Client: A phenylalanine sits almost at the N-terminal tip of my target, a GntR family transcriptional regulator from Eubacteriales. The target sequence is: MFSIDVSGREPIYIQIEKSIIKFINLGIYEENSPLPSVRSLAMELGINPNTVSKAYRDLEQQGVIYTIAGKGVFVNKTELESVHEKIASQIKAVVSDAKMAGMNKNDVVDIVNGVWRKSDD

My starting nanobody, numbered sequentially rather than by an antibody scheme, is: QVQLQESGGGSVQAGGSLTLSCAASGYTGDIVLMGWFRQAPGKENEGVAAIGVRRGGATYADSVKGRFTISRDNAKDTVYLRMNSLKPEDTAIYYCASATVTPPTTRMYDYWGQGTQVTVSS

This is the structural model for those sequences.
């Protein structure tokens, strides 16, 4: 299911990063699972190994993946709880602003229901 | 070292349902991902669905979302593909595959079954 658009406007290394993060968030790429080597992924995608290497370095800097020397690259433990806490704080702030601006509770709930009716993916 | 055996293929009328099974045997402890692929005449293998073997997270091709469900038997190394609302376009040989890395592409699946034919008639 992983693919890149070579003709797209987004840099290829960003597409690799986003795809890996997406499948981790879907629970398909599970913690401690090995990723393909830089050379293997570059060969399969038909791209420069340096492009894959940049994506992997960026993901490692973000804590999304980790390296064990001599063993390879692996999916790091998802910090899903931390992401949820950050998003929850943002939701609280926006809802507080809506309340201060005179929106009633039902207006906010209707927006939430609208978002959840849409199919993800 | 890993053997995959599909079952459950056959012929159905459009709108019908089938459930495919894939049993994995051998040295299965390193498997991290299992998936279903299909090959229609004259086309490359395309991914249909995949499932993580520990947590069961699943992904689907856009053409089958809402119609197909991949699942795994927690007690066995077996995955299933329940196919509902089948269309003639779903006619293909369906392959089970497994991977020991989180693969980005079809070629990174290490082990493949022999395939099972699914034929959907109008």
């Amino acid at each position: 299911m992983f693919s890149i658009d070579v003709s797209g406007r987004e840099p290829i290394y960003i597409q690799i990063e986003k795809s890996i993060i997406k499948f981790i968030n879907l629970g398909i790429y599970e913690e401690n699972s090995p990723l393909p080597s830089v050379r293997s992924l570059a060969m399969e995608l038909g791209i420069n190994p340096n492009t894959v290497s940049k994506a992997y370095r960026d993901l490692e800097q973000q804590g999304v993946i980790y390296t064990i020397a001599g063993k390879g690259v692996f999916v790091n433990k998802t910090e899903l709880e931390s992401v949820h806490e950050k998003i929850a704080s943002q939701i609280k702030a926006v809802v507080s602003d809506a309340k201060m601006a005179g929106m009633n509770k039902n207006d906010v709930v209707d927006i939430v229901n609208g978002v959840w009716r849409k199919s993800d993916d | 070292q890993v053997q995959l055996q599909e079952s459950g293929g056959g012929s159905v009328q459009a709108g019908g349902s089938l459930t495919l099974s894939c049993a994995a045997s051998g040295y299965t402890g390193d498997i991290v991902l299992m998936g279903w692929f299909r090959q229609a005449p004259g086309k490359e293998n395309e991914g249909v669905a995949a499932i993580g073997v520990r947590r069961g997270g699943a992904t689907y091709a856009d053409s089958v979302k809402g119609r197909f469900t991949i699942s795994r038997d927690n007690a066995k190394d077996t995955v299933y593909l329940r196919m509902n609302s089948l269309k003639p376009e779903d006619t293909a040989i369906y392959y089970c595959a497994s991977a020991t890395v989180t693969p980005p592409t079809t070629r990174m699946y290490d082990y493949w079954g022999q395939g099972t034919q699914v034929t959907v008639s109008s």

How do they meet?

Consultant: The binder's CDR3 lies across that residue, Phe2, and the target's Tyr29, Pro34, Pro36, Leu41 and Glu44. CDR2 meets the target's Phe23, Ile28 and Glu30. All structures and effects here are computed, by comparing predicted interfaces, and none is measured.

Client: Is the binder variant Pro104Asn worse at binding than the starting baseline?

Consultant: No, they are predicted to be comparable. In CDR3, Pro104 rests against the target's Phe2, Pro36 and Leu41. Asparagine instead touches Met1 and makes backbone hydrogen bonds to Phe2 and Tyr29, while the binder's Pro103 and Thr105 pick up Pro36 and Phe2. The exchange seems to balance out, and proline stays.

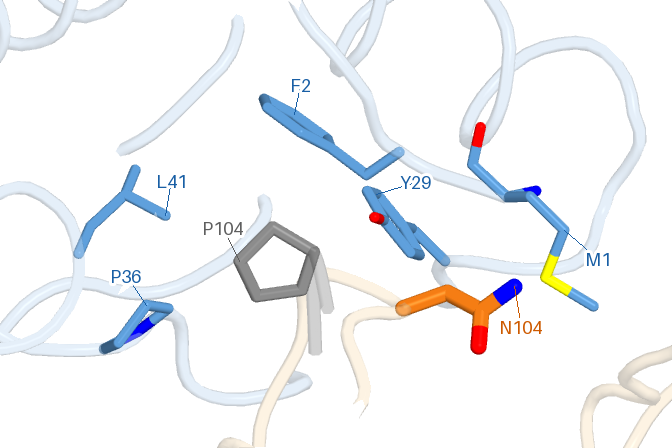
Pro104Asn near the target's Met1, Phe2, Tyr29, Pro36 and Leu41, with the old side chain gray, the new one orange and target residues blue. Only one of the repeated predictions is pictured each time, with dashes for its possible hydrogen bonds; the text counts only contacts that most of the models share.

Client: What is the expected outcome of Gly52Ala?

Consultant: Probably diminished binding. This CDR2 glycine only grazes the target's Ile28 and Glu30, yet with alanine the complex cannot be modelled reliably. There may be no room for even a methyl group, or the loop may need glycine's backbone freedom.

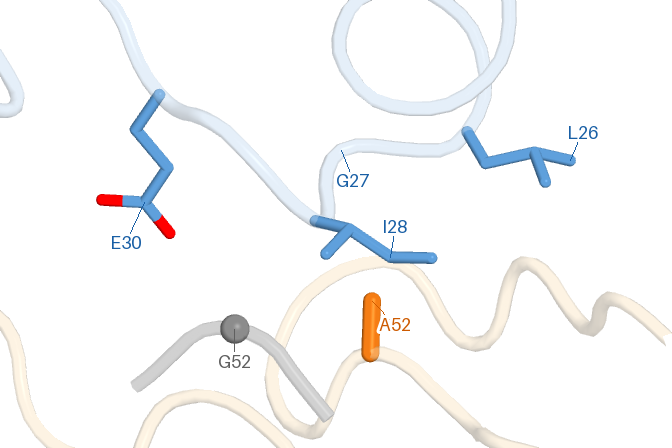
Gly52Ala beside the target's Leu26, Gly27, Ile28 and Glu30.

Client: How does Arg54Lys compare with the baseline?

Consultant: It probably matches it. Arg54, in CDR2, lies against the target's Glu30, forming a salt bridge and a hydrogen bond from its own backbone. Lysine keeps all but the salt bridge, which suggests that this ion pair contributes little. Arginine is retained.

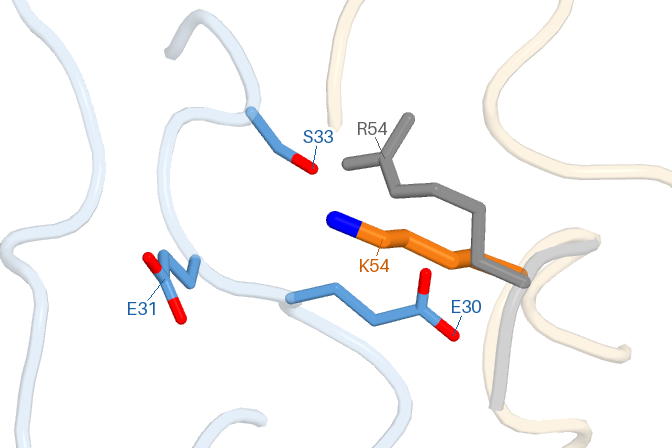
Arg54Lys with the target's Glu30, Glu31 and Ser33.

Client: Would you expect Gly52Asp to destabilise the complex?

Consultant: Yes, that is likely. Glycine's faint contact with the target's Ile28 and Glu30 gives way to an uncertain placement. Aspartate could repel Glu30, but neutral alanine also loses ground, so charge cannot be the whole explanation.

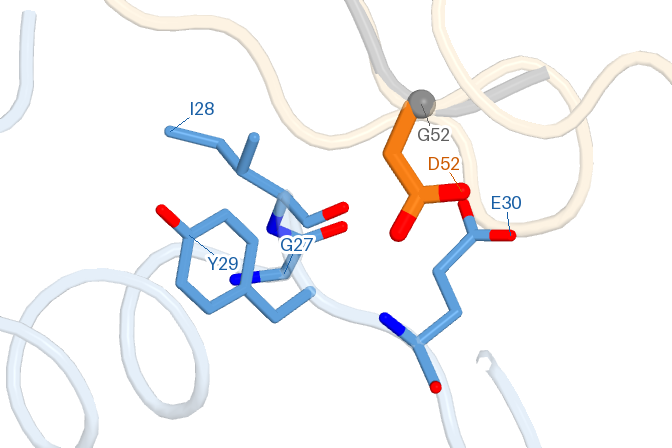
Gly52Asp laid onto the baseline pose, near the target's Gly27, Ile28, Tyr29 and Glu30.

Client: What does Thr102Arg do to complex formation?

Consultant: It is predicted to disfavour it. Thr102, in CDR3, touches the target's Tyr29 and hydrogen bonds to the backbone of Pro34 through both its main chain and its side chain. Arginine yields no dependable model, perhaps because it is too long for this close approach.

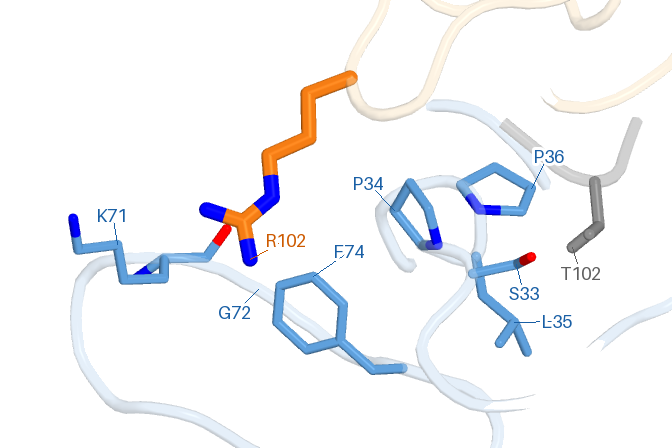
Thr102Arg laid onto the baseline pose, among the target's Ser33, Pro34, Leu35, Pro36, Lys71, Gly72 and Phe74.

Client: Does Thr102Asn bind worse than the baseline?

Consultant: No, it is predicted to bind better. Asparagine keeps threonine's contacts with the target's Tyr29 and Pro34 and adds a hydrogen bond to Ser33. Its compact amide, both donor and acceptor, seems to suit this loop. The binder's Val32, Leu33 and Val101 also gain contacts, though Met108 loses the target's Ser40. This becomes the baseline.

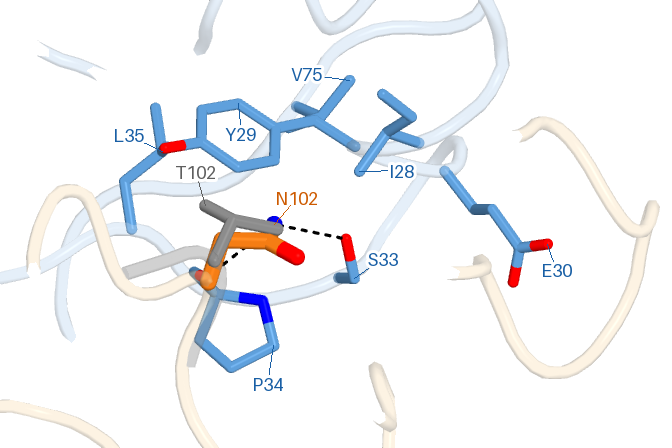
Thr102Asn with the target's Ile28, Tyr29, Glu30, Ser33, Pro34, Leu35 and Val75.

Client: What should I expect from adding Leu33Val?

Consultant: Probably much improved binding. In CDR1, leucine touches the target's Ile28 and Tyr29, whereas valine reaches only Ile28. The target's Phe2 moves from the binder's Pro104 to Ala50 and Thr59, and Pro104 switches its backbone hydrogen bond from Phe2 to Ile4. The smaller side chain may let the target's N terminus settle more favourably. Valine is carried forward alongside Asn102.

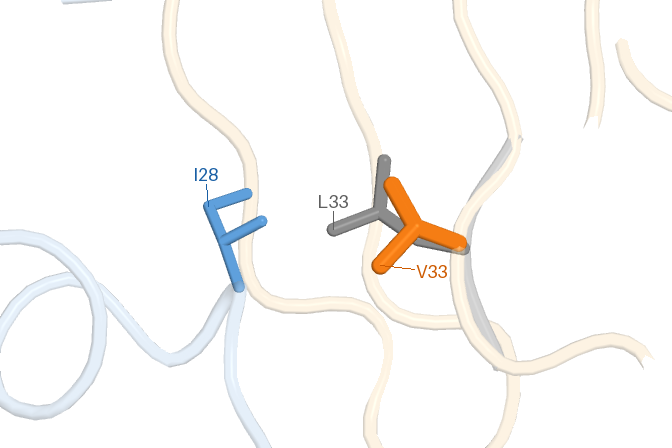
Leu33Val beside the target's Ile28, with the old binder laid onto the new pose.

Client: How does Gly52Lys affect this baseline?

Consultant: It probably underperforms by a wide margin. Glycine now skims the target's Gly27 as well as Ile28 and Glu30, and lysine leaves the docking unresolved. A charge complementary to Glu30 apparently cannot make up for adding a side chain.

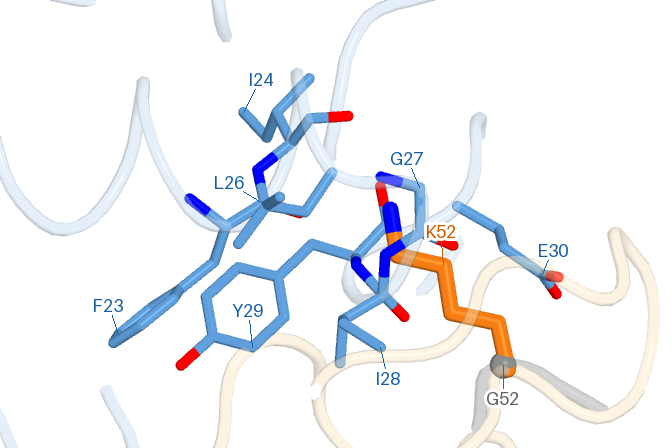
Gly52Lys laid onto the baseline pose, near the target's Phe23, Ile24 and Leu26 through Glu30.

Client: Would Gly52Val destabilise the complex?

Consultant: Yes, probably severely. No trustworthy arrangement emerges. Valine might seem a good partner for the target's Ile28, but its branched side chain is both bulkier and more restrictive of the backbone than glycine.

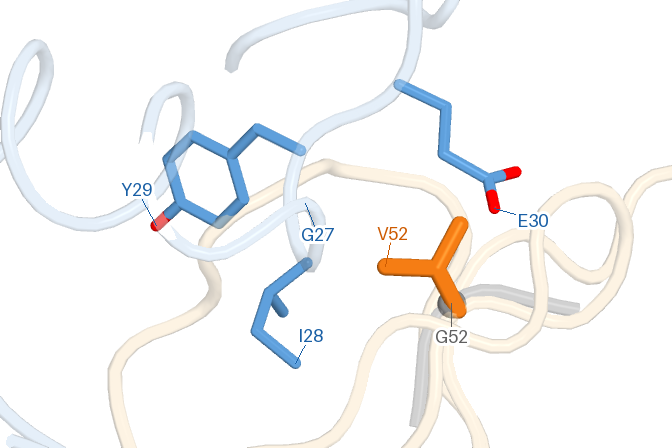
Gly52Val laid onto the baseline pose, beside the target's Gly27, Ile28, Tyr29 and Glu30.

Client: What is the prediction for Gly56Glu?

Consultant: Complex formation is predicted to be strongly disfavoured. This CDR2 glycine has only marginal contact with the target's Glu30, and the variant cannot be placed with confidence. The contacts do not explain so large an effect, though an altered loop shape or charge repulsion could.

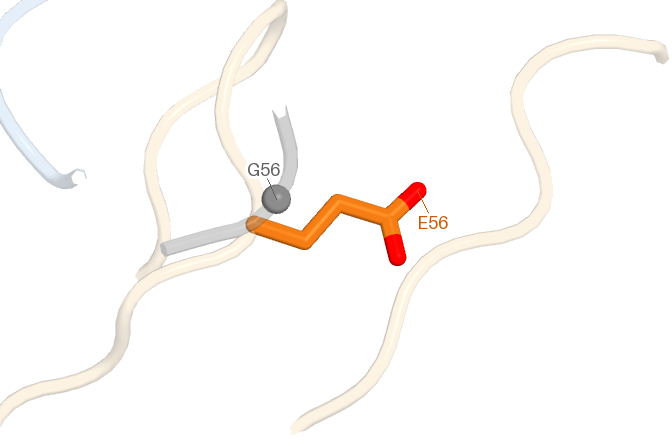
Gly56Glu, with no target residue close enough to be drawn.

Client: Is Arg107Trp a weaker binder than the baseline?

Consultant: Yes, far weaker in the prediction. In this baseline, Arg107 of CDR3 forms a salt bridge with Glu44, on a target helix. Tryptophan still touches Glu44 but cannot pair with its charge. The binder's Ala50 also loses Phe2, and Pro103 and Pro104 lose backbone hydrogen bonds to Tyr29 and Ile4, so the disturbance appears to spread.

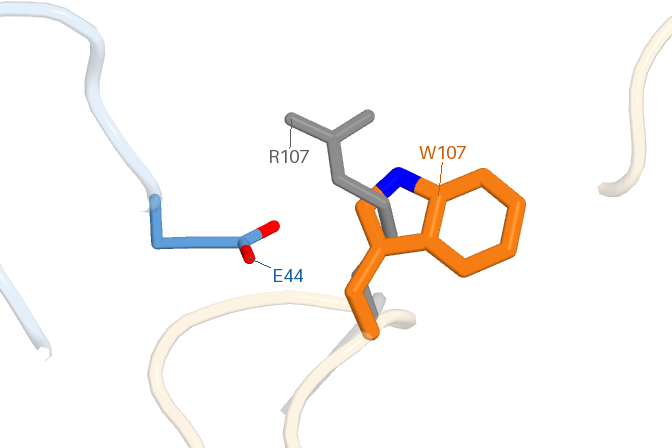
Arg107Trp beside the target's Glu44.

Client: What outcome do you expect for Tyr109Phe?

Consultant: Probably improved binding. This CDR3 tyrosine hardly reaches the target's Phe2, whereas phenylalanine sits against it. The binder's framework residue Phe37 joins in, and Pro103 gains Phe2 and Tyr29, although Thr59 loses Phe2 and Pro104 loses Ile4. Removing the hydroxyl plausibly gives the target's ring a more hydrophobic pocket. The substitution joins the baseline.

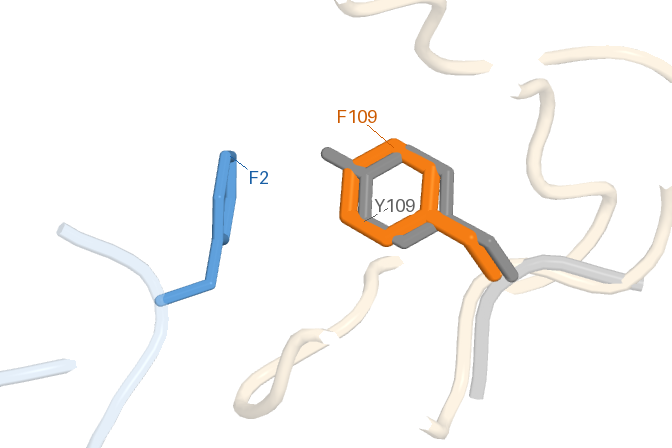
Tyr109Phe beside the target's Phe2.

Client: How does Gly52Met measure up against that?

Consultant: It probably falls far short. Where glycine brushes the target's Gly27, Ile28 and Glu30, methionine gives no credible complex. Even a flexible, uncharged side chain seems not to fit.

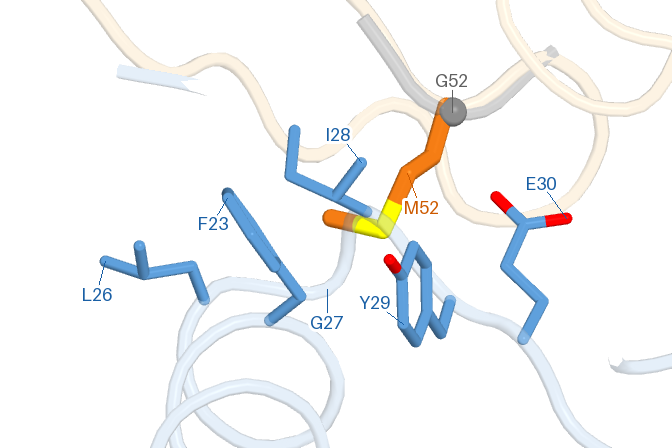
Gly52Met laid onto the baseline pose, near the target's Phe23 and Leu26 through Glu30.

Client: Would you expect Arg107Phe to destabilise the complex?

Consultant: Yes, it is likely greatly destabilised. Phenylalanine stays against the target's Glu44, but the salt bridge goes, along with the hydrogen bond from the binder's Thr105 to Glu44 and Val32's contact with the target's Ser33. As with tryptophan, a ring seems a poor replacement for a positive charge here.

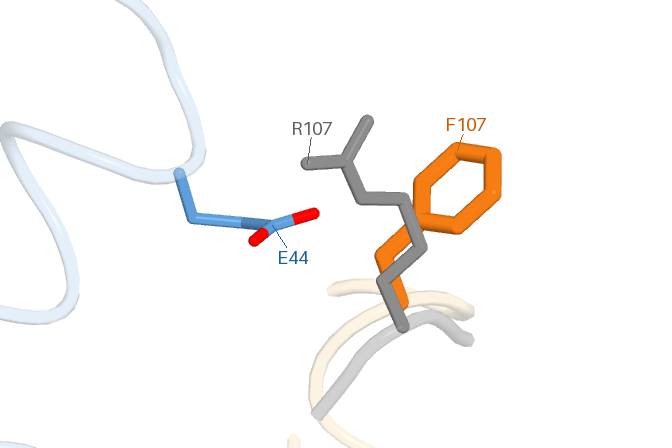
Arg107Phe beside the target's Glu44.

Client: How would Gly52Tyr affect complex formation?

Consultant: It is predicted to disfavour it heavily. The binder's position again becomes uncertain, so no new contacts can be described. A large ring presumably cannot fit where glycine passes the target's Gly27, Ile28 and Glu30.

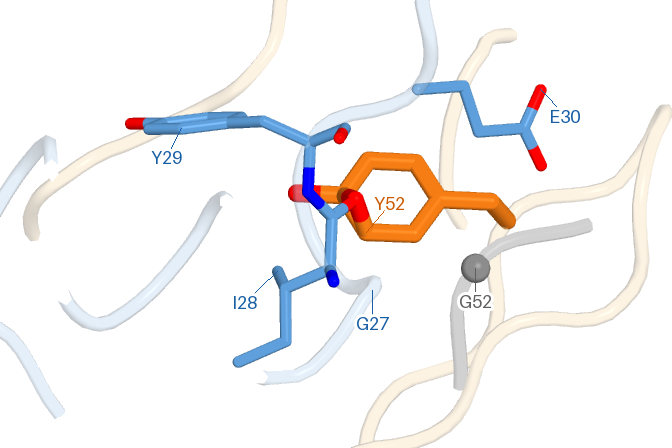
Gly52Tyr laid onto the baseline pose, beside the target's Gly27, Ile28, Tyr29 and Glu30.

Client: Is Asn102Ser worse at binding than the baseline?

Consultant: Yes, it is predicted to be much worse. Serine keeps the Tyr29 contact and both hydrogen bonds to the target's Pro34, but trades packing against Pro34 for Leu35 and loses the bond to Ser33. Threonine lacks that bond too, which suggests that asparagine's reach matters.

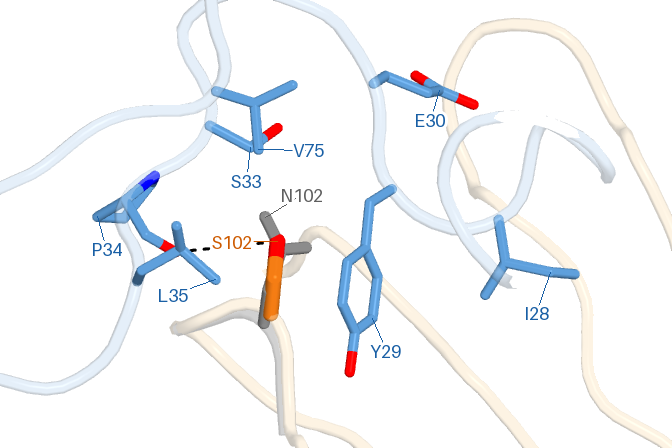
Asn102Ser with the target's Ile28, Tyr29, Glu30, Ser33, Pro34, Leu35 and Val75.

Client: Which design comes out best overall?

Consultant: Leu33Val/Thr102Asn/Tyr109Phe, which has a confidently modelled interface and is predicted to bind far better than the start. Its sequence is: QVQLQESGGGSVQAGGSLTLSCAASGYTGDIVVMGWFRQAPGKENEGVAAIGVRRGGATYADSVKGRFTISRDNAKDTVYLRMNSLKPEDTAIYYCASATVNPPTTRMFDYWGQGTQVTVSS

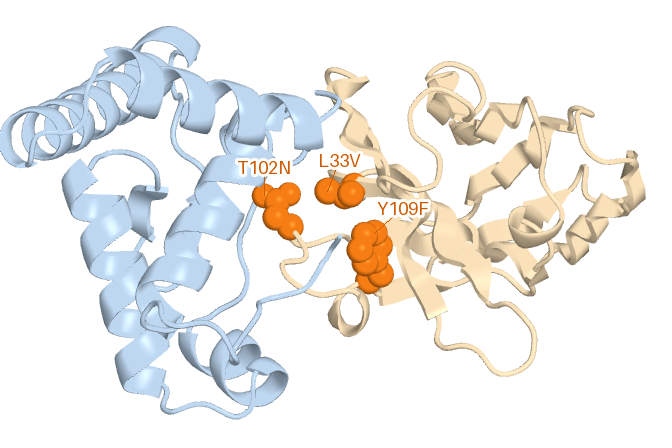
The whole final complex, with the target pale blue, the binder pale orange and the side chains that differ from the start as orange spheres.

Client: So what does this target want from a binder?

Consultant: The predictions favour hydrophobic surroundings for the target's Phe2, supplied by the binder's Phe37, Ala50, Pro103 and Phe109, and valine over leucine at binder position 33, beside the target's Ile28. They favour asparagine at 102, bonding to the target's Ser33 and Pro34, and arginine at 107, joining Thr105 at the target's Glu44. The binder's Met108 covers the neighbouring Pro36 and Leu41.

There seems to be some latitude at binder position 54, where arginine or lysine can meet the target's Glu30, and at 104, which accepts proline or asparagine. The predictions argue against glutamate at 56, aromatic rings at 107, and arginine or serine at 102. Most consistently, they favour keeping glycine at 52, where every replacement tried, whether small, large, charged or hydrophobic, fares worse.